# Antibody edits against a Geobacteraceae oxidase-domain protein

The target is a pyridoxamine 5'-phosphate oxidase N-terminal domain-containing protein from Geobacteraceae. Its site spans strands, neighboring loops and helical patches, mixing charged and hydrophobic side chains.

Target sequence: MISDKIRELAEQVGHAYVASCDSGGRPHLAAGRGIALFEPNRLVFESWFCPTTMKNLQENPHVSVVVADETGNGYQFVGKVEKATDTAVLNGYAPELEPAGLPQVQWRLEIRVEGVMAFTADAHSDRPLG

Starting antibody Fv: VH: EVQLVESGGGLVQPGGSLRLSCAASGFTIGLLLMHWVRQAPGKGLEWVGWINTLLNTTDYADSVKGRFTISADTSKNTAYLQMNSLRAEDTAVYYCARETARGFYWGQGTLVTVSS VL: DIQMTQSPSSLSASVGDRVTITCRASQDIYSSLAWYQQKPGKAPKLLIYSATSLQSGVPSRFSGSGSGTDFTLTISSLQPEDFATYYCQQSFDTPYTFGQGTKVEIK

A model of the two together, with the target as the first chain:
Amino acid sequence: MISDKIRELAEQVGHAYVASCDSGGRPHLAAGRGIALFEPNRLVFESWFCPTTMKNLQENPHVSVVVADETGNGYQFVGKVEKATDTAVLNGYAPELEPAGLPQVQWRLEIRVEGVMAFTADAHSDRPLG
Amino acid sequence: EVQLVESGGGLVQPGGSLRLSCAASGFTIGLLLMHWVRQAPGKGLEWVGWINTLLNTTDYADSVKGRFTISADTSKNTAYLQMNSLRAEDTAVYYCARETARGFYWGQGTLVTVSS
Amino acid sequence: DIQMTQSPSSLSASVGDRVTITCRASQDIYSSLAWYQQKPGKAPKLLIYSATSLQSGVPSRFSGSGSGTDFTLTISSLQPEDFATYYCQQSFDTPYTFGQGTKVEIK
Repeated sequence: MISDKIRELAEQVGHAYVASCDSGGRPHLAAGRGIALFEPNRLVFESWFCPTTMKNLQENPHVSVVVADETGNGYQFVGKVEKATDTAVLNGYAPELEPAGLPQVQWRLEIRVEGVMAFTADAHSDRPLG
Repeated sequence: EVQLVESGGGLVQPGGSLRLSCAASGFTIGLLLMHWVRQAPGKGLEWVGWINTLLNTTDYADSVKGRFTISADTSKNTAYLQMNSLRAEDTAVYYCARETARGFYWGQGTLVTVSS
Repeated sequence: DIQMTQSPSSLSASVGDRVTITCRASQDIYSSLAWYQQKPGKAPKLLIYSATSLQSGVPSRFSGSGSGTDFTLTISSLQPEDFATYYCQQSFDTPYTFGQGTKVEIK
């Protein structure tokens, strides 16, 4: 599901966009860095801190993730957040050790990728990729 | 202060049932992964199962599947382990644990003894 | 299921010795491995997470190494309080599994 070509682009770009929505279908987009891809179908953000994404995940675990180059070409991953674990040392157990100015809660998000498709403003966006 | 406190352990006969509770304080169990791990006397650690509160799903070790049920009540900030059809080999200290990005945070454990 | 094979099952060592405990996974678990210390009558205590990262408050004589399938816990200079049982644990996939344990005894 995740090919070397897809992994190479994700590493080169270094950031991604994540779409989530609440149970009523109101969408939200956020951007994040630190994307990692594990075979066969795992996508991980090591430090996610957008609170609206986390609120939406409490109602709806489905997400889309886009990695695209400067020309707007890349991949869309569709899937479901399978795990969310907090950085308990940073936020849950020792708040006095947190650096001032950083978000109080950071999350490691693990996404089960259910499908990958082409992402482009040109023809053939949404073409399934194997 | 962050705490996990297990309760409900005790002596029960084979074939019986018992419900364990894991009360959390100092954090909420909403999106969290809550686990049960047991340790028979003089033996190693055995994962029993988890509840994934994000997905509202559970999974279990084969040794307890079909007999044990894990649930959570977020309004009471408590996870539960319902144990049915208990066997002598289920005798153990039962720990609850919260999974963090940096490993498990453990409760103190509660002893379950299954004996005639 | 992912099997975790821990070795040795027990060892005897003197204060000041270098102690090495190994853990092998039956498949690639990347760095999803933790090491726990357990003393009698107590809950396990986290020493190492993500295979190599030292938990806050754990003495620097403890270290973890490895990735993939082969992992090692090292105690560089054994202290009296280190006599305990040690477990590795994988958190890559359910069912989460532990090694059989290594009892470190004074001798």

All structures and binding effects here are model predictions, not experimental findings. Binder residues are marked VH or VL and numbered sequentially along each chain; unmarked residues are the target's. Each round edits the template, the best design so far.

## Round 1

Q: Suppose VH L33→F + VH L54→F + VH A101→S are introduced. What happens to binding?

A: It is predicted to weaken sharply. In the template, VH L33 rests against K83 and T85, VH L54 against L57, V81 and K83, and VH A101 makes a backbone hydrogen bond with D86. Aromatic rings may crowd the leucines' places, but the variant has no reliable pose to show this.

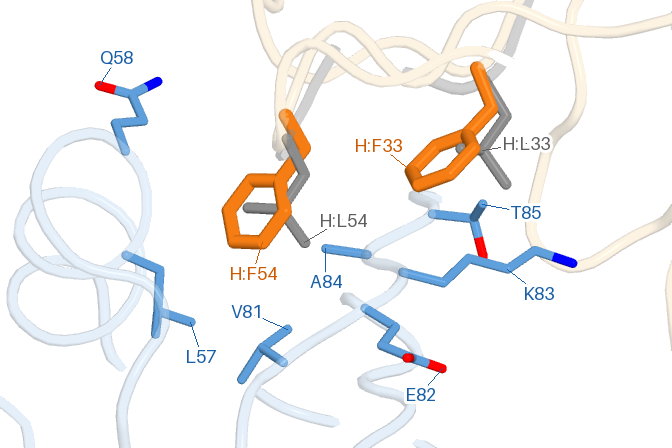
VH L54→F + VH L33→F near L57, V81, K83 and T85, with old side chains gray, new ones orange and target residues blue. Throughout, dashed lines are the polar contacts of just the one model drawn; the text goes by what most predictions agree on, which may be fewer bonds.

## Round 2

Q: Does VH E99→D + VH Y105→E + VL Q55→F improve binding?

A: No, a large regression is predicted. VH E99 forms a salt bridge with K83 in the template, while the other edited residues scarcely meet the target. The shorter aspartate may not reach the lysine, though the variant's placement is too uncertain to tell.

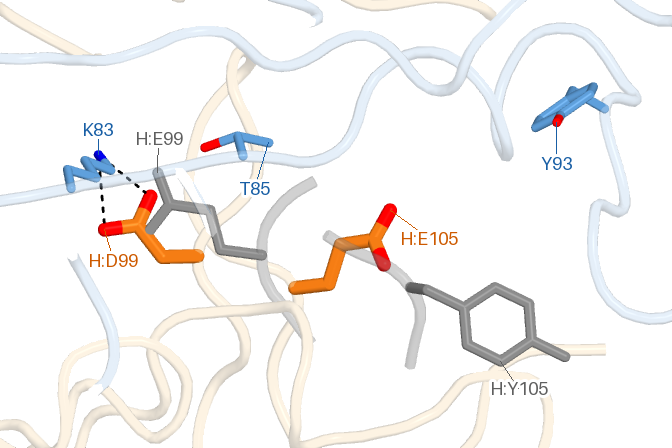
VH E99→D + VH Y105→E with K83, T85 and Y93.

## Round 3

Q: Judge VH T100→I + VL F92→G: does binding drop?

A: Yes, it drops in the model. VH I100 gains contact with Y93, but VL G92 loses the phenylalanine's packing and backbone hydrogen bond with R42. The binder shifts, drawing VH L54 off V81 and K83. These losses plausibly outweigh the gains.

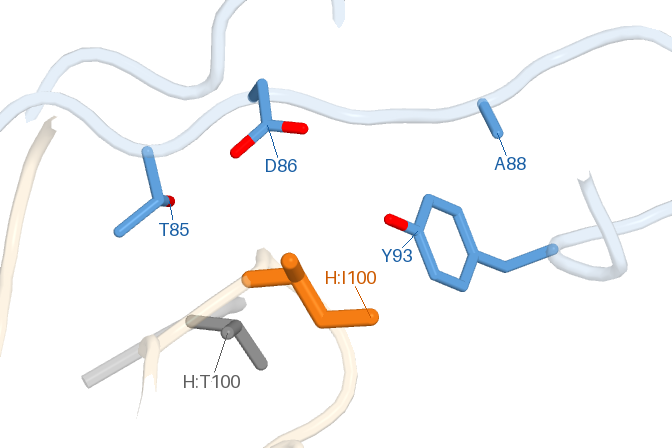
VH T100→I with T85, D86, A88 and Y93.

## Round 4

Q: Is VH G26→Q + VL D93→N + VL Y96→F predicted to improve on the template?

A: No, it is a step backward. Neutral VL N93 reduces a salt bridge with R42 to a hydrogen bond, and VL F96 lacks the hydroxyl that bonds to K83. Either could matter. VH position 26 makes no lasting contact before or after.

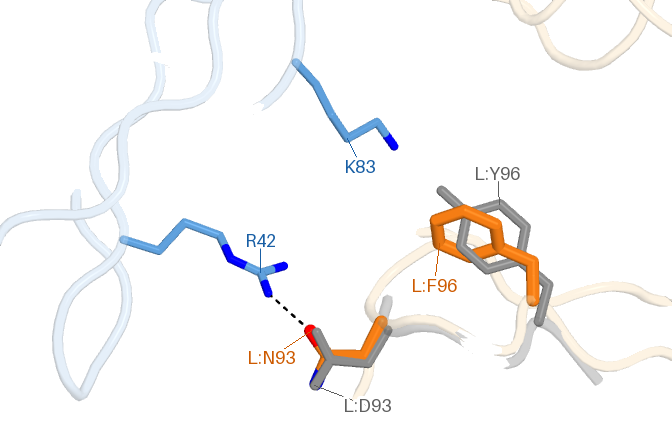
VL D93→N + VL Y96→F with R42 and K83.

## Round 5

Q: In which direction does VH L33→A + VH L55→K push binding?

A: Steeply downward, by prediction. Alanine removes most of the side chain lying against K83 and T85, while lysine puts a charge where VH L55 meets P61 and E82. No dependable pose emerges, leaving the cause open.

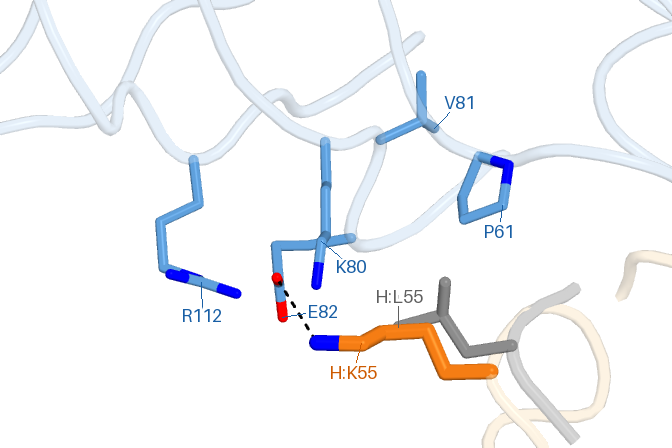
VH L55→K near P61, K80, E82 and R112.

## Round 6

Q: What is the expected outcome of VH T28→P + VH N52→Q?

A: Binding is likely improved, and both edits enter the template. VH N52 hydrogen-bonds to the backbone of E82; the longer glutamine also reaches that of A84, which probably suits this exposed strand. As the binder shifts, VH L55 takes over V81 and K83 from VH L54, and VH L32 meets D86. VH P28 has no consistent contact but might stiffen its loop, so credit cannot be divided.

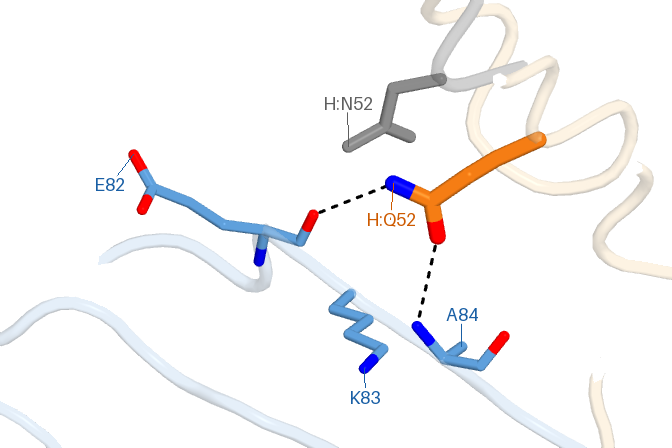
VH N52→Q beside E82, K83 and A84.

## Round 7

Q: Suppose the binder receives VH L55→I + VH E99→P + VL F92→D. How does binding respond?

A: It probably weakens greatly. Proline cannot keep the salt bridge to K83, aspartate removes the ring lying against F38 and R42, and isoleucine changes the shape facing V81, E82 and K83. Without a trustworthy pose, these remain only suspects.

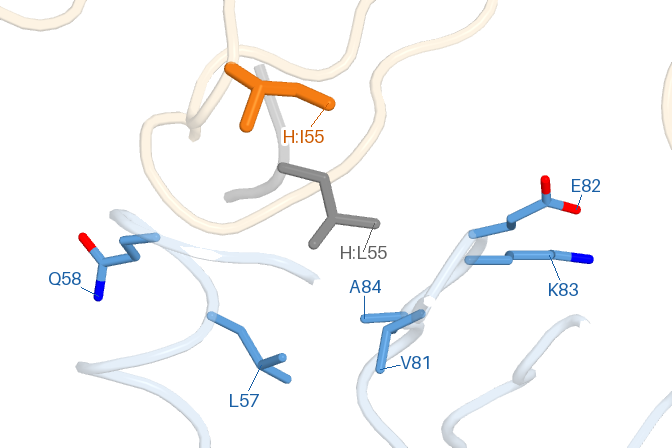
VH L55→I laid onto the template's pose, near V81, E82 and K83.

## Round 8

Q: Does VH G26→S + VH I29→S + VH N56→G represent an improvement?

A: Yes, a predicted improvement, and all these edits join the template. VH I29 has no stable contact, whereas serine hydrogen-bonds to D86 and nestles against W107. The pose adjusts, bringing VH L32 onto T85. A small hydroxyl beside the carboxylate is an appealing explanation, although VH S26 and VH G56 could help indirectly without holding the target.

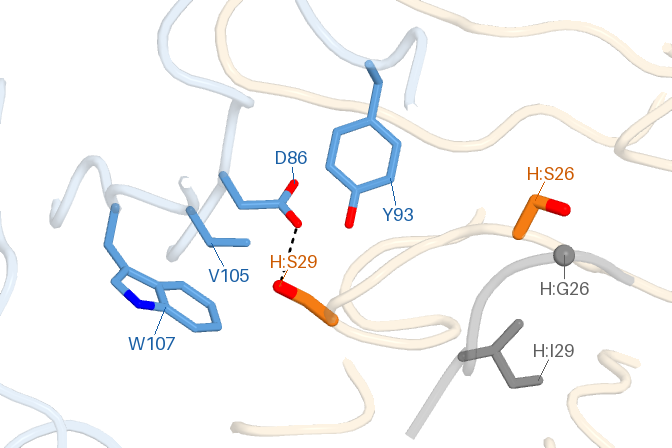
VH I29→S + VH G26→S near D86, V105 and W107, with the old binder laid onto the new pose.

## Round 9

Q: Judge VL Y30→Q + VL F92→Y: does binding fall?

A: Yes, it is computed to fall. VL Q30 still touches F38 but loses the tyrosine's hydrogen bond to the E39 backbone. VL Y92 preserves the contacts with R42, yet neighboring VL D93 loses its salt bridge there. The missing polar links may explain the decline.

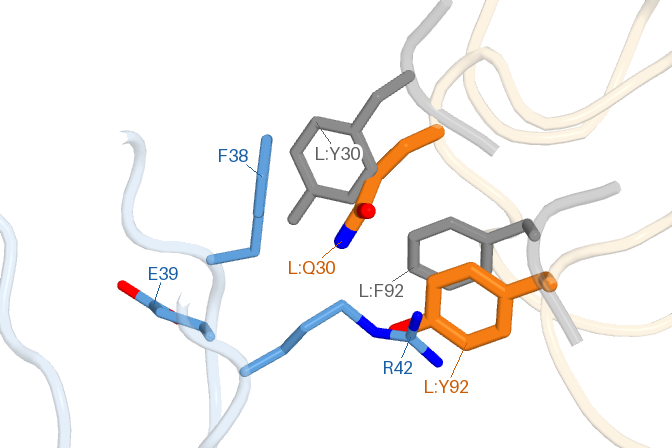
VL F92→Y + VL Y30→Q with F38, E39 and R42.

## Round 10

Q: Is VH F27→P + VH L54→D predicted to beat the template?

A: No, it is a long step backward. VH L54 now sits among M54, L57, Q58 and W107, a largely hydrophobic patch that aspartate only grazes and probably suits poorly. Proline also gives up VH F27's contact with Y93, and the shifted binder loses the bond from VH S29 to D86.

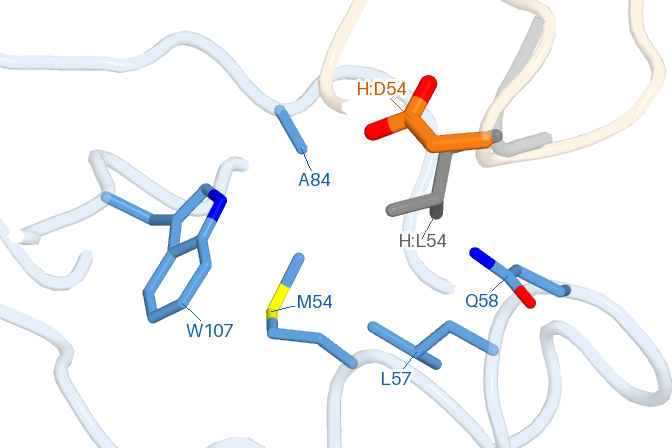
VH L54→D among M54, L57, Q58 and W107.

## Round 11

Q: Which way does VH L54→S + VL F92→V push binding?

A: Far downward, in the model. Of the leucine's partners, serine keeps only W107, while valine loses the packing and backbone bond with R42. Both seem too small to cover the vacated surfaces, and a new backbone bond from VH T53 to Q58 does not compensate.

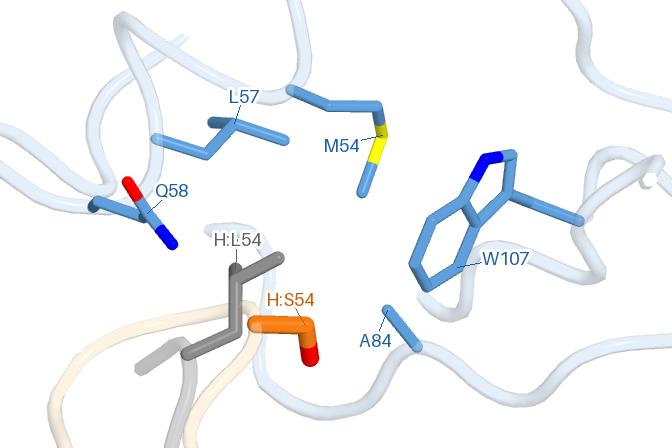
VH L54→S near M54, L57, Q58 and W107.

## Round 12

Q: What outcome is expected from VH S26→N + VH L54→E + VH T100→E?

A: Binding is likely much impaired. VH E54 merely brushes the patch that leucine fills, and VH E100 brings negative charge close to D86, where repulsion is plausible. VH position 26 remains without a regular partner.

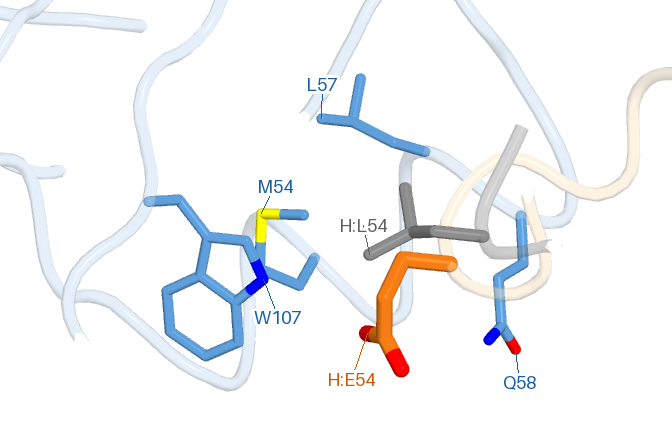
VH L54→E with M54, L57, Q58 and W107.

## Round 13

Q: Suppose VH F27→W + VH R102→S + VH Y105→W are made. What becomes of binding?

A: It probably weakens. VH W27 loses the phenylalanine's contact with Y93, and VH S102 trades arginine's hydrogen bond to T87 for contact with L90. VH W105 only skims L90, so the larger rings appear to add little.

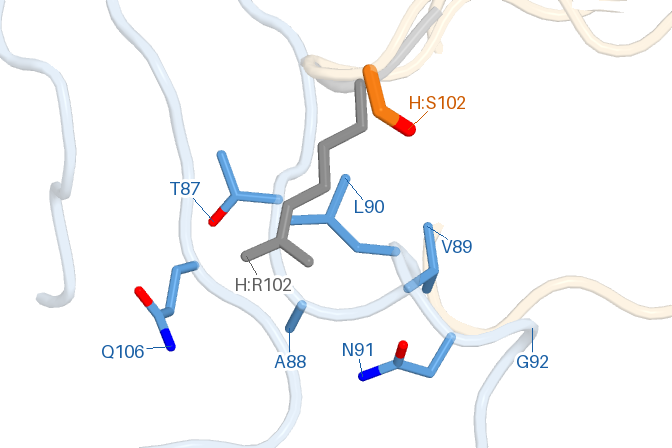
VH R102→S near T87, A88 and L90.

## Round 14

Q: Does VH S26→G + VH S29→L + VH Q52→G improve binding?

A: No, the model gives a large regression. VH L29 touches D86, V105 and W107 but cannot replace serine's hydrogen bond to D86. VH G52 abandons the backbone bonds to E82 and A84, while VH G26 stays unengaged. Extra packing seems a poor substitute for these polar anchors.

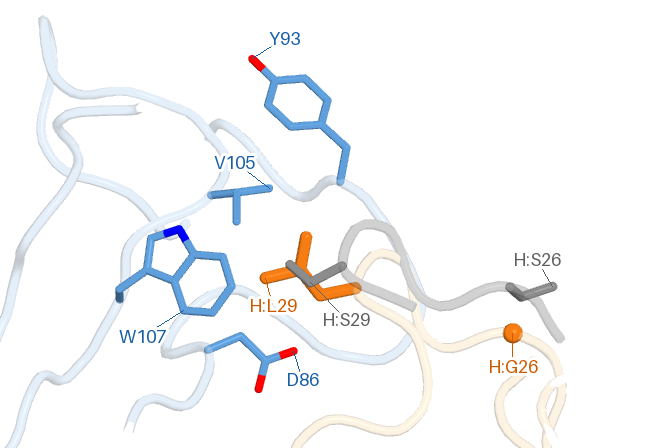
VH S29→L + VH S26→G near D86, V105 and W107.

## Round 15

Q: Judge VH S29→D + VH L55→I + VL Y96→F: does binding drop?

A: Yes, it is predicted to drop heavily. VH D29 loses hold of D86 and W107, perhaps repelled by the former. VH I55 exchanges K83 for L57, and VL F96 forfeits the hydrogen bond to K83. The binder shifts, and a new salt bridge from VL D93 to R112 does not rescue it.

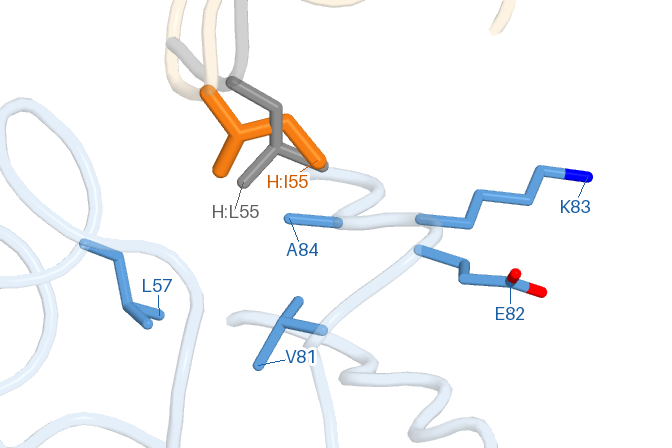
VH L55→I with L57, V81, E82 and K83.

## What the predictions favor

The best design comes from round 8 and carries VH G26→S + VH T28→P + VH I29→S + VH N52→Q + VH N56→G. Its predicted binding is far better than the starting design's, with moderate confidence in the interface.

Final sequence: VH: EVQLVESGGGLVQPGGSLRLSCAASSFPSGLLLMHWVRQAPGKGLEWVGWIQTLLGTTDYADSVKGRFTISADTSKNTAYLQMNSLRAEDTAVYYCARETARGFYWGQGTLVTVSS VL: DIQMTQSPSSLSASVGDRVTITCRASQDIYSSLAWYQQKPGKAPKLLIYSATSLQSGVPSRFSGSGSGTDFTLTISSLQPEDFATYYCQQSFDTPYTFGQGTKVEIK

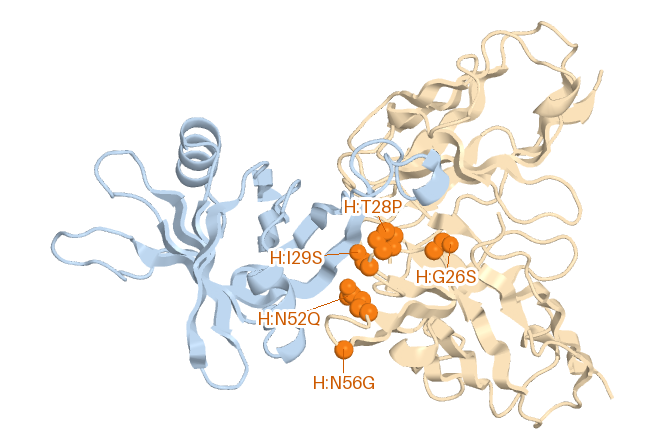
The final complex, with the target pale blue, the binder pale orange and side chains that differ from the start as orange spheres.

Because edits come in groups, each preference is an inference. The predictions favor polar partners along the stretch from E82 to T87: VH Q52 for the backbone, VH E99 and VL Y96 for K83, VH S29 and VH R98 for D86, and VH R102 for T87. VH A101 adds a backbone bond to D86.

Around these, they favor leucine at VH 54 for the M54, L57 and W107 patch, and at VH 33 and VH 55 beside K83. Aromatic VH F27 suits Y93, VL Y30 suits F38 and E39, and VL F92 with acidic VL D93 suits R42.

They disfavor acids near D86, polar residues or a bulky ring at VH 54, small replacements for VL F92, and removing the charge or hydroxyl that holds K83.